The target is a rubrerythrin family protein from Bacillales.

Target sequence: MDEKQRQRVIRELNRFLRGRYMGIHQYEYLISHAKEPKVRELLQEFQQHAKLGAQKIAKRIQDLGGQAVDGVGVMGELREWMQTFREPPQNSRDILHDALLGENKYGIHFSHRMVAGDLDEESKRIVDTVLEEDQKRVDQLKKQLQLLPTP

Starting binder: MSEIELQIVELEAIYEYMAEQDESRKENGRIAIAHNKEIIANNPPGSPEAKEGRKKIKEAKEEIKSSKKRLKAKKKKFKELLKELEEKLKQ

A model of the two together, with the target as the first chain:
């Protein structure tokens, strides 16, 4: 892998990693609102899995000689907008639904838009593994939602 | 992708999340309205079930109305932030 490609891969992996942190932050918010122990513990498990996925990406960046970003780079006005307008979950159905939205919008969908497809084979394999783990969490969230009574 | 372009993508993802969240809340309200209309239809008018059903319908209608108003405000702010970032991108 030449130097130009290596730097491009590092940039794309860091963009992907920012999406990971957006999802992890969303889990922290939902956990803080979870009153039912079973729901809170499920979200804590998923957040831990998401953190491990982020660590896999960070390690690959470091192995390529780059510096992994360590958080979400949200501008102050955007943070204020989120704080003002984000709807707090009111019950376990809201929490599980919002977790599913977070995985889809901040995890899988956001991450696909950030990666332009110029990854080397090893980096692509790692990204694909993390995305497969995301999809498994999505599938589990859908099953949990289906088990809840009609609103 | 520049930092500003990345911020635009982040802003769009957050807005899409907010819009889908509000739509889900409104859909739950519509389901609750339909469910409670059935309860009312199957119980005597003065029954506790019919009274509670009417209360839940009123609450669901108000939440749908409030959710639409909140989404309008979120969309307005989203457009303001997007315009600011697009102007920075031109510079």
């Amino acid at each position: 892998m030449d130097e130009k490609q290596r730097q491009r891969v590092i940039r794309e992996l860091n963009r992907f990693l920012r999406g990971r942190y957006m999802g992890i932050h969303q889990y922290e918010y939902l956990i803080s609102h979870a009153k039912e122990p079973k729901v809170r513990e499920l979200l804590q498990e998923f957040q831990q899995h998401a953190k491990l996925g982020a660590q896999k990406i960070a390690k690959r960046i470091q192995d390529l000689g780059g510096q992994a970003v360590d958080g979400v780079g949200v501008m102050g006005e955007l943070r204020e907008w989120m704080q003002t307008f984000r709807e707090p979950p009111q019950n376990s159905r809201d929490i599980l639904h919002d977790a599913l939205l977070g995985e889809n919008k901040y995890g899988i969908h956001f991450s696909h838009r950030m990666v332009a497809g110029d990854l080397d084979e090893e980096s692509k394999r790692i990204v694909d593994t993390v995305l497969e783990e995301d999809q498994k969490r999505v599938d589990q969230l859908k099953k949990q939602l289906q088990l809840l009574p009609t609103p | 992708m520049s930092e500003i372009e990345l911020q635009i993508v982040e802003l769009e993802a957050i807005y899409e999340y907010m819009a889908e969240q509000d739509e889900s809340r409104k859909e739950n309200g519509r389901i609750a309205i339909a469910h409670n209309k059935e309860i009312i239809a199957n119980n005597p008018p003065g029954s506790p079930e019919a009274k509670e059903g009417r209360k839940k319908i009123k609450e669901a209608k108000e939440e749908i109305k409030s959710s639409k108003k909140r989404l309008k405000a979120k969309k307005k702010k989203f457009k303001e932030l997007l315009k600011e970032l697009e102007e920075k991108l031109k510079q």

All structures and outcomes here are computed predictions, not measurements.

## Round 1: Ala19 and Leu81

The binder takes two replacements: Ala19 to Arg, at a site without steady target contact, and Leu81 to Tyr, where the second helix meets target Glu77, Leu78 and Trp81. The pair is predicted to strengthen binding and becomes the running best.

Tyr81 gives up target Leu78 but hydrogen bonds to the Glu77 backbone, while Arg19 finds no lasting partner. A salt bridge to target Arg113 also passes from binder Glu16 to Glu12. The hydrogen bond may contribute, but neither replacement is tested alone.

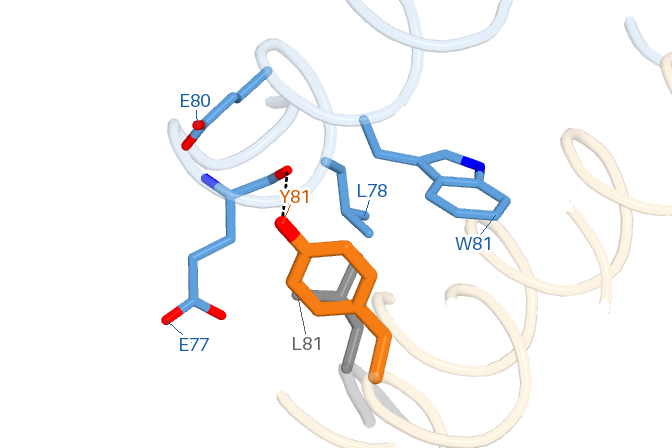
Binder Leu81 to Tyr, with the old side chain gray, the new one orange, and target Glu77, Leu78, Glu80 and Trp81 blue. Dashes in these pictures mark polar contacts in a single prediction; the text follows the consensus of the predictions, so the two can differ.

## Round 2: Val9 and Tyr81

Val9 to Phe changes a first-helix residue lying against target Phe110, Arg113 and Met114, and Tyr81 to Phe removes the hydroxyl near target Glu77. Predicted binding is about the same, so the running best stands.

Phe9 loses target Phe110, while Phe81 trades the hydrogen bond for contact with target Leu78. That bond appears dispensable.

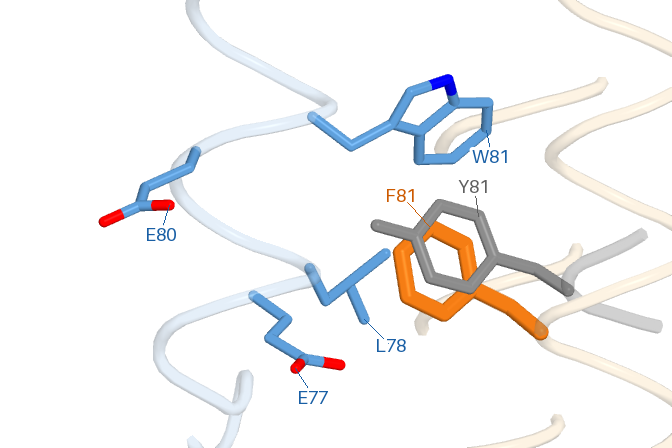
Binder Tyr81 to Phe beside target Glu77, Leu78, Glu80 and Trp81.

## Round 3: Glu10 and Arg25

Glu10 to Gln neutralizes a salt-bridge partner of target Arg18, and Arg25 to Lys alters the partner of target Asp94 and Asp98. The predicted effect is neutral, and neither is kept.

Gln10 hydrogen bonds to the backbone of target Val72, while Lys25 only grazes the target. The lost salt bridges may be worth little, as is common where water competes, or the new bond may compensate.

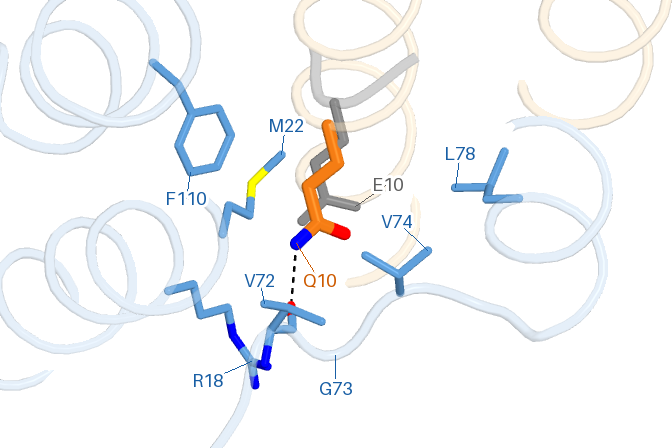
Binder Glu10 to Gln among target residues including Arg18, Val72 and Phe110.

## Round 4: Gln7 and Ala73

Gln7 to Ser shortens a side chain resting on target Met75, and Ala73 to Leu enlarges one that scarcely reaches target Phe85. The modelled interaction hardly changes, and the running best stays.

Ser7 largely withdraws from the target as Leu73 settles against Phe85, so loss and gain may cancel.

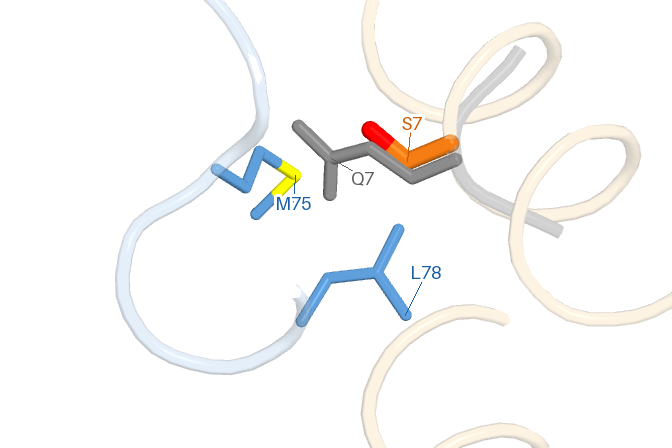
Binder Gln7 to Ser near target Met75 and Leu78.

## Round 5: Asn28 and Ala32

Asn28 to Val and Ala32 to Ser both face the target's terminal Pro151, which Asn28 contacts and Ala32 just brushes. Together they are expected to help, and both are carried forward.

Val28 keeps Pro151 and adds target Arg93, while Ser32 remains marginal. Valine's methyl groups plausibly suit the proline ring and the arginine's hydrocarbon stem, although the credit cannot be divided between the replacements.

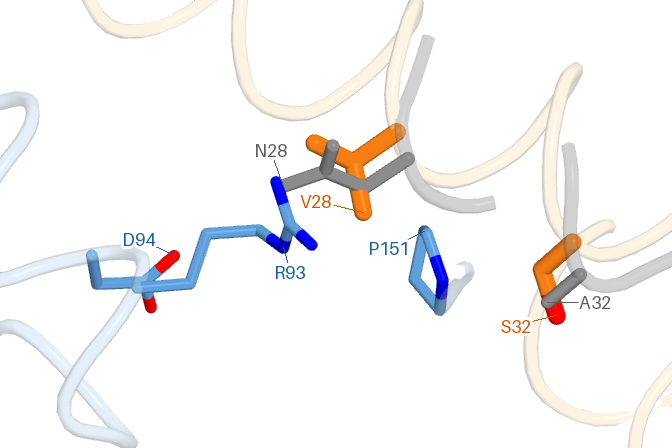
Binder Asn28 to Val and Ala32 to Ser with target Arg93, Asp94 and Pro151.

## Round 6: Val28

Val28 to Ala trims the side chain touching target Arg93 and Pro151. This variant is predicted to bind more weakly, so valine stays.

Ala28 loses Arg93 and hardly reaches Pro151. Since it is the only replacement, the likely lesson is that this position needs more reach than a methyl group offers.

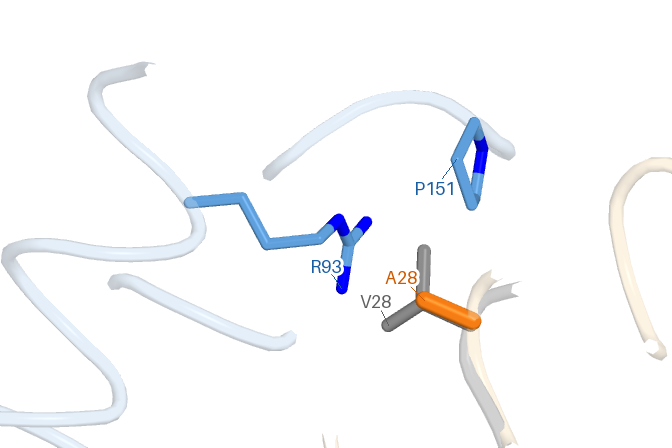
Binder Val28 to Ala beside target Arg93 and Pro151.

## Round 7: Tyr81

Tyr81 to Trp enlarges the ring lying against target Glu77 and Trp81. Predicted binding holds level, and tyrosine remains.

The indole also reaches target Met75 and Leu78, but binder Tyr15 loses target Trp81. Extra bulk seems to redistribute contact without a net gain.

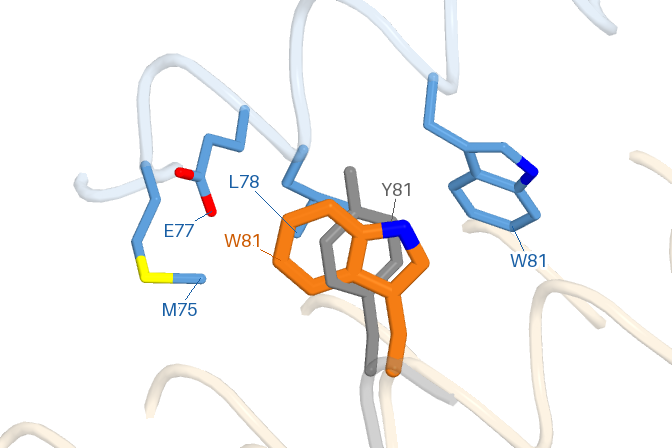
Binder Tyr81 to Trp with target Met75, Glu77, Leu78 and Trp81.

## Round 8: Gln21 and Tyr81

Gln21 to Asn shortens an amide that hydrogen bonds to target Asp98 and the Glu87 backbone. It comes with Tyr81 to Phe, beside target Glu77 and Trp81. The modelled interaction gets weaker, and both are dropped.

Asn21 holds Asp98 but loses Glu87, whereas Phe81 keeps its neighbors. Because Phe81 is tolerated in round 2, the probable cause is an amide too short to link the target's helix and loop.

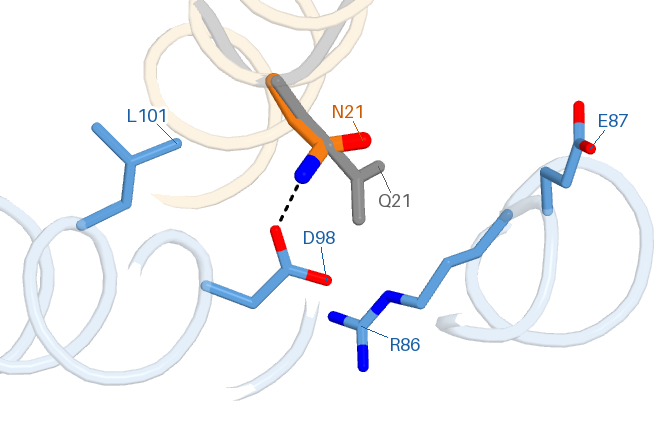
Binder Gln21 to Asn with target Arg86, Glu87, Asp98 and Leu101.

## Round 9: Met1 and Glu16

Met1 to Leu changes the binder's tip, which touches target Arg15 and Met114, and Glu16 to Arg reverses a charge at the edge of target Lys105. The predicted effect is negative, leaving the running best unchanged.

Leu1 retains only Arg15, and binder Leu6 and Val9 lose target Arg18 and Met114, respectively. Arg16 still makes little contact. Looser packing at the tip, repulsion from Lys105, or both could be responsible.

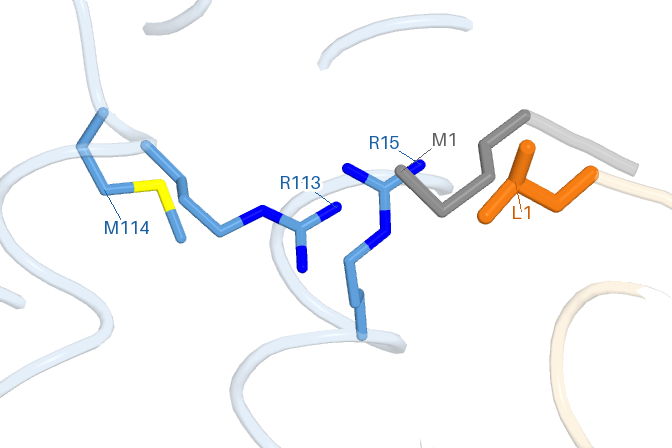
Binder Met1 to Leu near target Arg15, Arg113 and Met114.

## Round 10: Glu16 and Tyr81

Glu16 to Asp shortens the acid skirting target Lys105, and Tyr81 to Leu restores the starting residue against target Glu77 and Trp81. Little change in binding is predicted, and neither is adopted.

Asp16 forms a salt bridge with Lys105, and Leu81 keeps tyrosine's partners. Either the bridge offsets a loss, or position 81 does not need a ring.

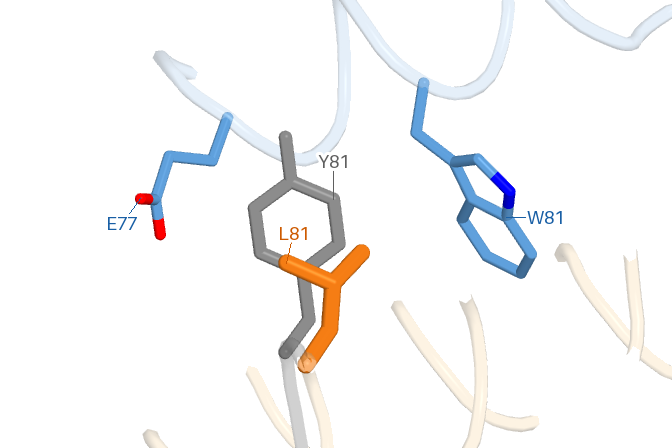
Binder Tyr81 to Leu beside target Glu77 and Trp81.

## Round 11: Val9 and Ala13

Val9 to Trp adds bulk against target Phe110, Arg113 and Met114, and Ala13 to Met does so one turn along, against target Tyr106. The combination is expected to hurt and is set aside.

Trp9 keeps only Phe110, Met13 exchanges Tyr106 for target Lys105, and binder Glu10 loses Phe110. The helix probably lies too close to the target here to accommodate both larger side chains.

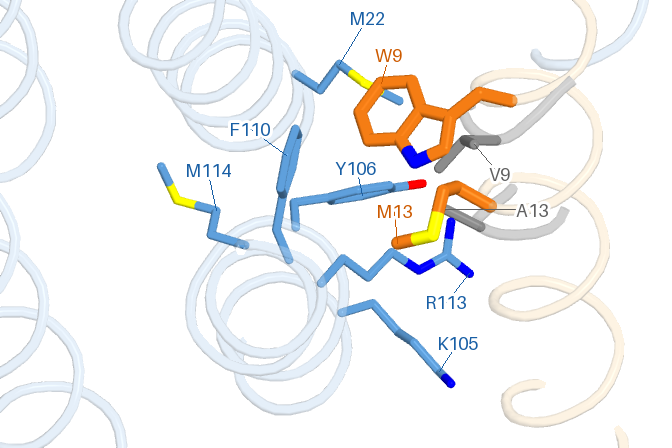
Binder Val9 to Trp and Ala13 to Met with target residues including Lys105, Tyr106, Phe110, Arg113 and Met114.

## Round 12: Pro48

Pro48 to Lys alters a second-helix site away from the interface. The modelled interaction is essentially unchanged, and proline stays. Lys48 has no steady target partner either, which probably explains the indifference.

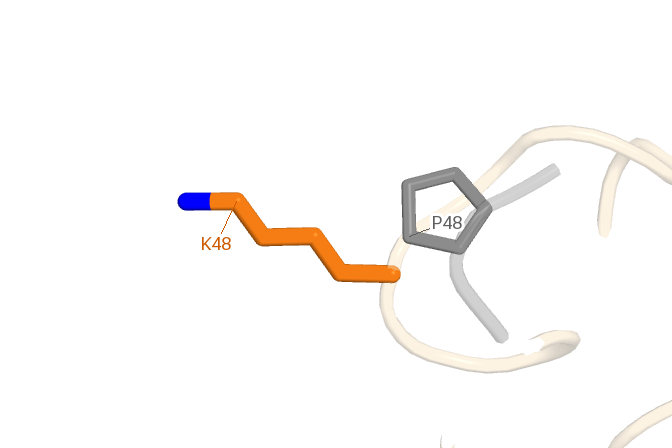
Binder Pro48 to Lys, with no target residue near enough to draw.

## Round 13: Arg25 and Phe78

Arg25 to Leu removes the charge paired with target Asp94 and Asp98, while Phe78 to Lys puts a charge where a ring meets target Trp81. This is predicted to weaken binding greatly, and the running best is retained.

The binder can no longer be placed reliably, so there are no new contacts to interpret. Leucine cannot pair with the acids, and lysine is costly to bury against a nonpolar surface; either mismatch might dominate.

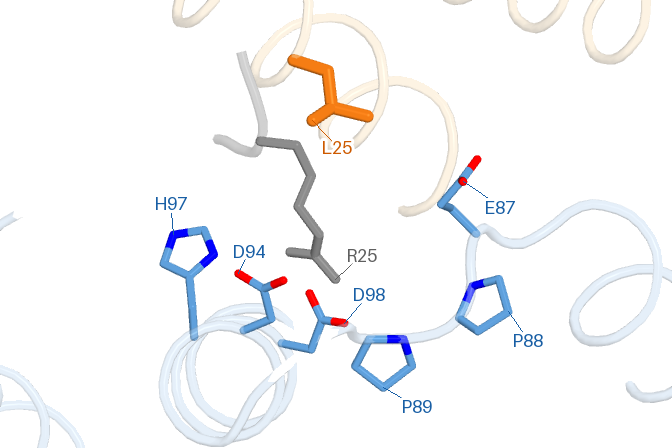
Binder Arg25 to Leu with target residues including Glu87, Asp94, His97 and Asp98.

## Round 14: Tyr17 and Val28

Tyr17 to Phe removes the hydroxyl from a residue that hydrogen bonds to target Gln26 and lies over Leu101, Gly102 and Tyr106. Val28 to Asn reverts the residue touching target Arg93 and Pro151. Predicted binding is comparable, and neither is carried forward.

Phe17 loses the hydrogen bond but preserves the packing and adds target Asp98, suggesting the ring matters more than the hydroxyl. Asn28 keeps only Pro151, so valine's advantage over asparagine is either small or masked here.

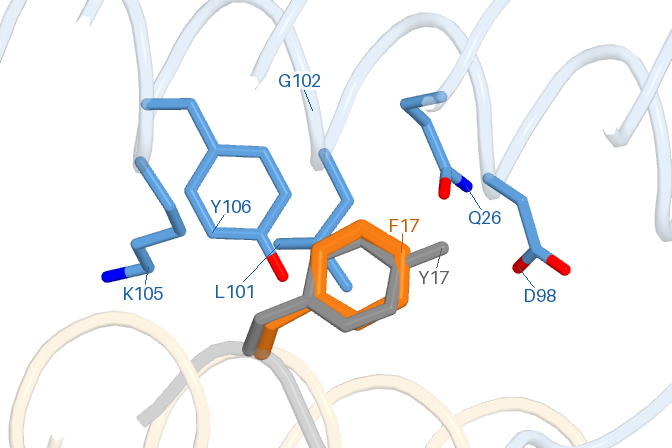
Binder Tyr17 to Phe among target Gln26, Asp98, Leu101, Gly102, Lys105 and Tyr106.

## Round 15: Met18

Met18 to Gly removes a first-helix side chain lying against target Trp81, Met82 and Phe85. The variant is predicted to bind far more tightly and becomes the running best.

Gly18 only skims Phe85, but binder Leu11 and Ile14 now reach that ring, and binder Glu10 meets target Leu78. Some contacts lapse, including binder Glu3's salt bridge to target Arg18. Glycine usually destabilizes a helix, so the gain suggests that methionine obstructs a better fit around Phe85.

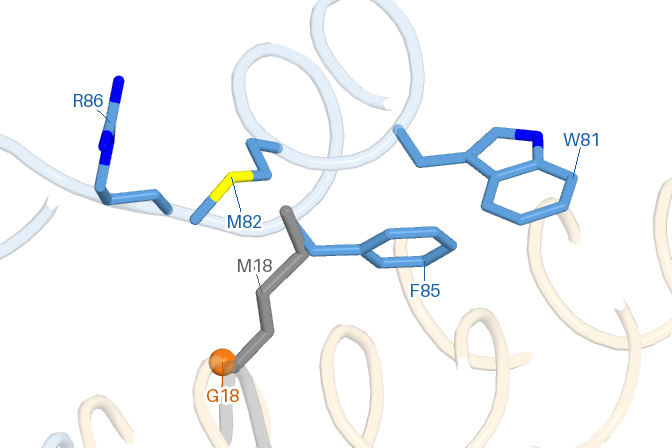
Binder Met18 to Gly beside target Trp81, Met82, Phe85 and Arg86.

## Round 16: Met1 and Tyr17

Met1 to Tyr changes the residue touching target Arg15 and Met114. Tyr17 to Gln removes the ring nestled among target Gln26, Arg86, Leu101, Gly102, Lys105 and Tyr106. The modelled interaction gets weaker, and neither is kept.

Tyr1 swaps its packing for a hydrogen bond to the backbone of target Arg113, and Gln17 retains only Tyr106. Losing the ring is a plausible cause, though losing Met1 may also contribute.

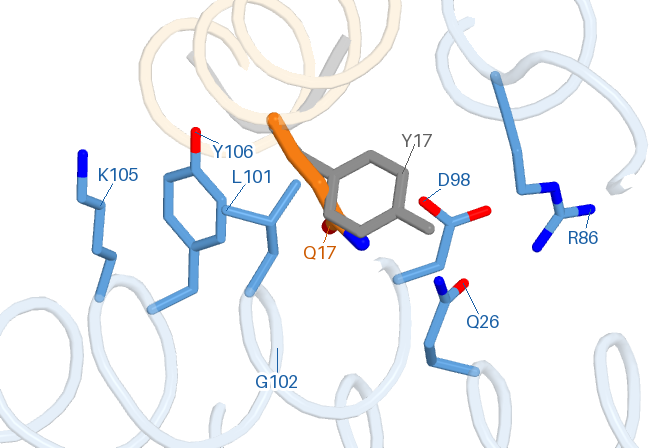
Binder Tyr17 to Gln with target residues including Gln26, Leu101, Lys105 and Tyr106.

## What the predictions favor

The overall best is the round 15 design, which is predicted to bind far more tightly than the start. It carries Met18 to Gly, Ala19 to Arg, Asn28 to Val, Ala32 to Ser and Leu81 to Tyr.

Final binder: MSEIELQIVELEAIYEYGREQDESRKEVGRISIAHNKEIIANNPPGSPEAKEGRKKIKEAKEEIKSSKKRLKAKKKKFKEYLKELEEKLKQ

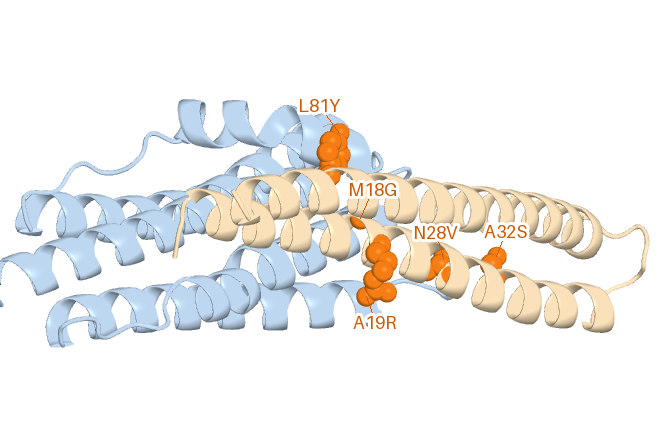
The final complex, with the target pale blue, the binder pale orange and side chains that differ from the start as orange spheres.

The predictions favor a nonpolar binder face around target Trp81 and Phe85, supplied by Leu11, Ile14, Tyr15, Phe78 and Tyr81, with room left at position 18. Glycine there gives the clearest single gain, although other small residues are untested. Binder position 81 is permissive, accepting Leu, Phe, Tyr or Trp while Met18 is present.

Along the binder's first helix, the favored pattern is an aromatic ring at 17, glutamine at 21 to span target Glu87 and Asp98, a positive charge at 25 near target Asp94, and something larger than alanine at 28.

Alanine at 28 is expected to hurt on its own. The other cautions rest on paired replacements: avoid enlarging 9 and 13 together, shortening 21, combining leucine at 25 with lysine at 78, or giving up Met1 while making 16 positive or removing the ring at 17.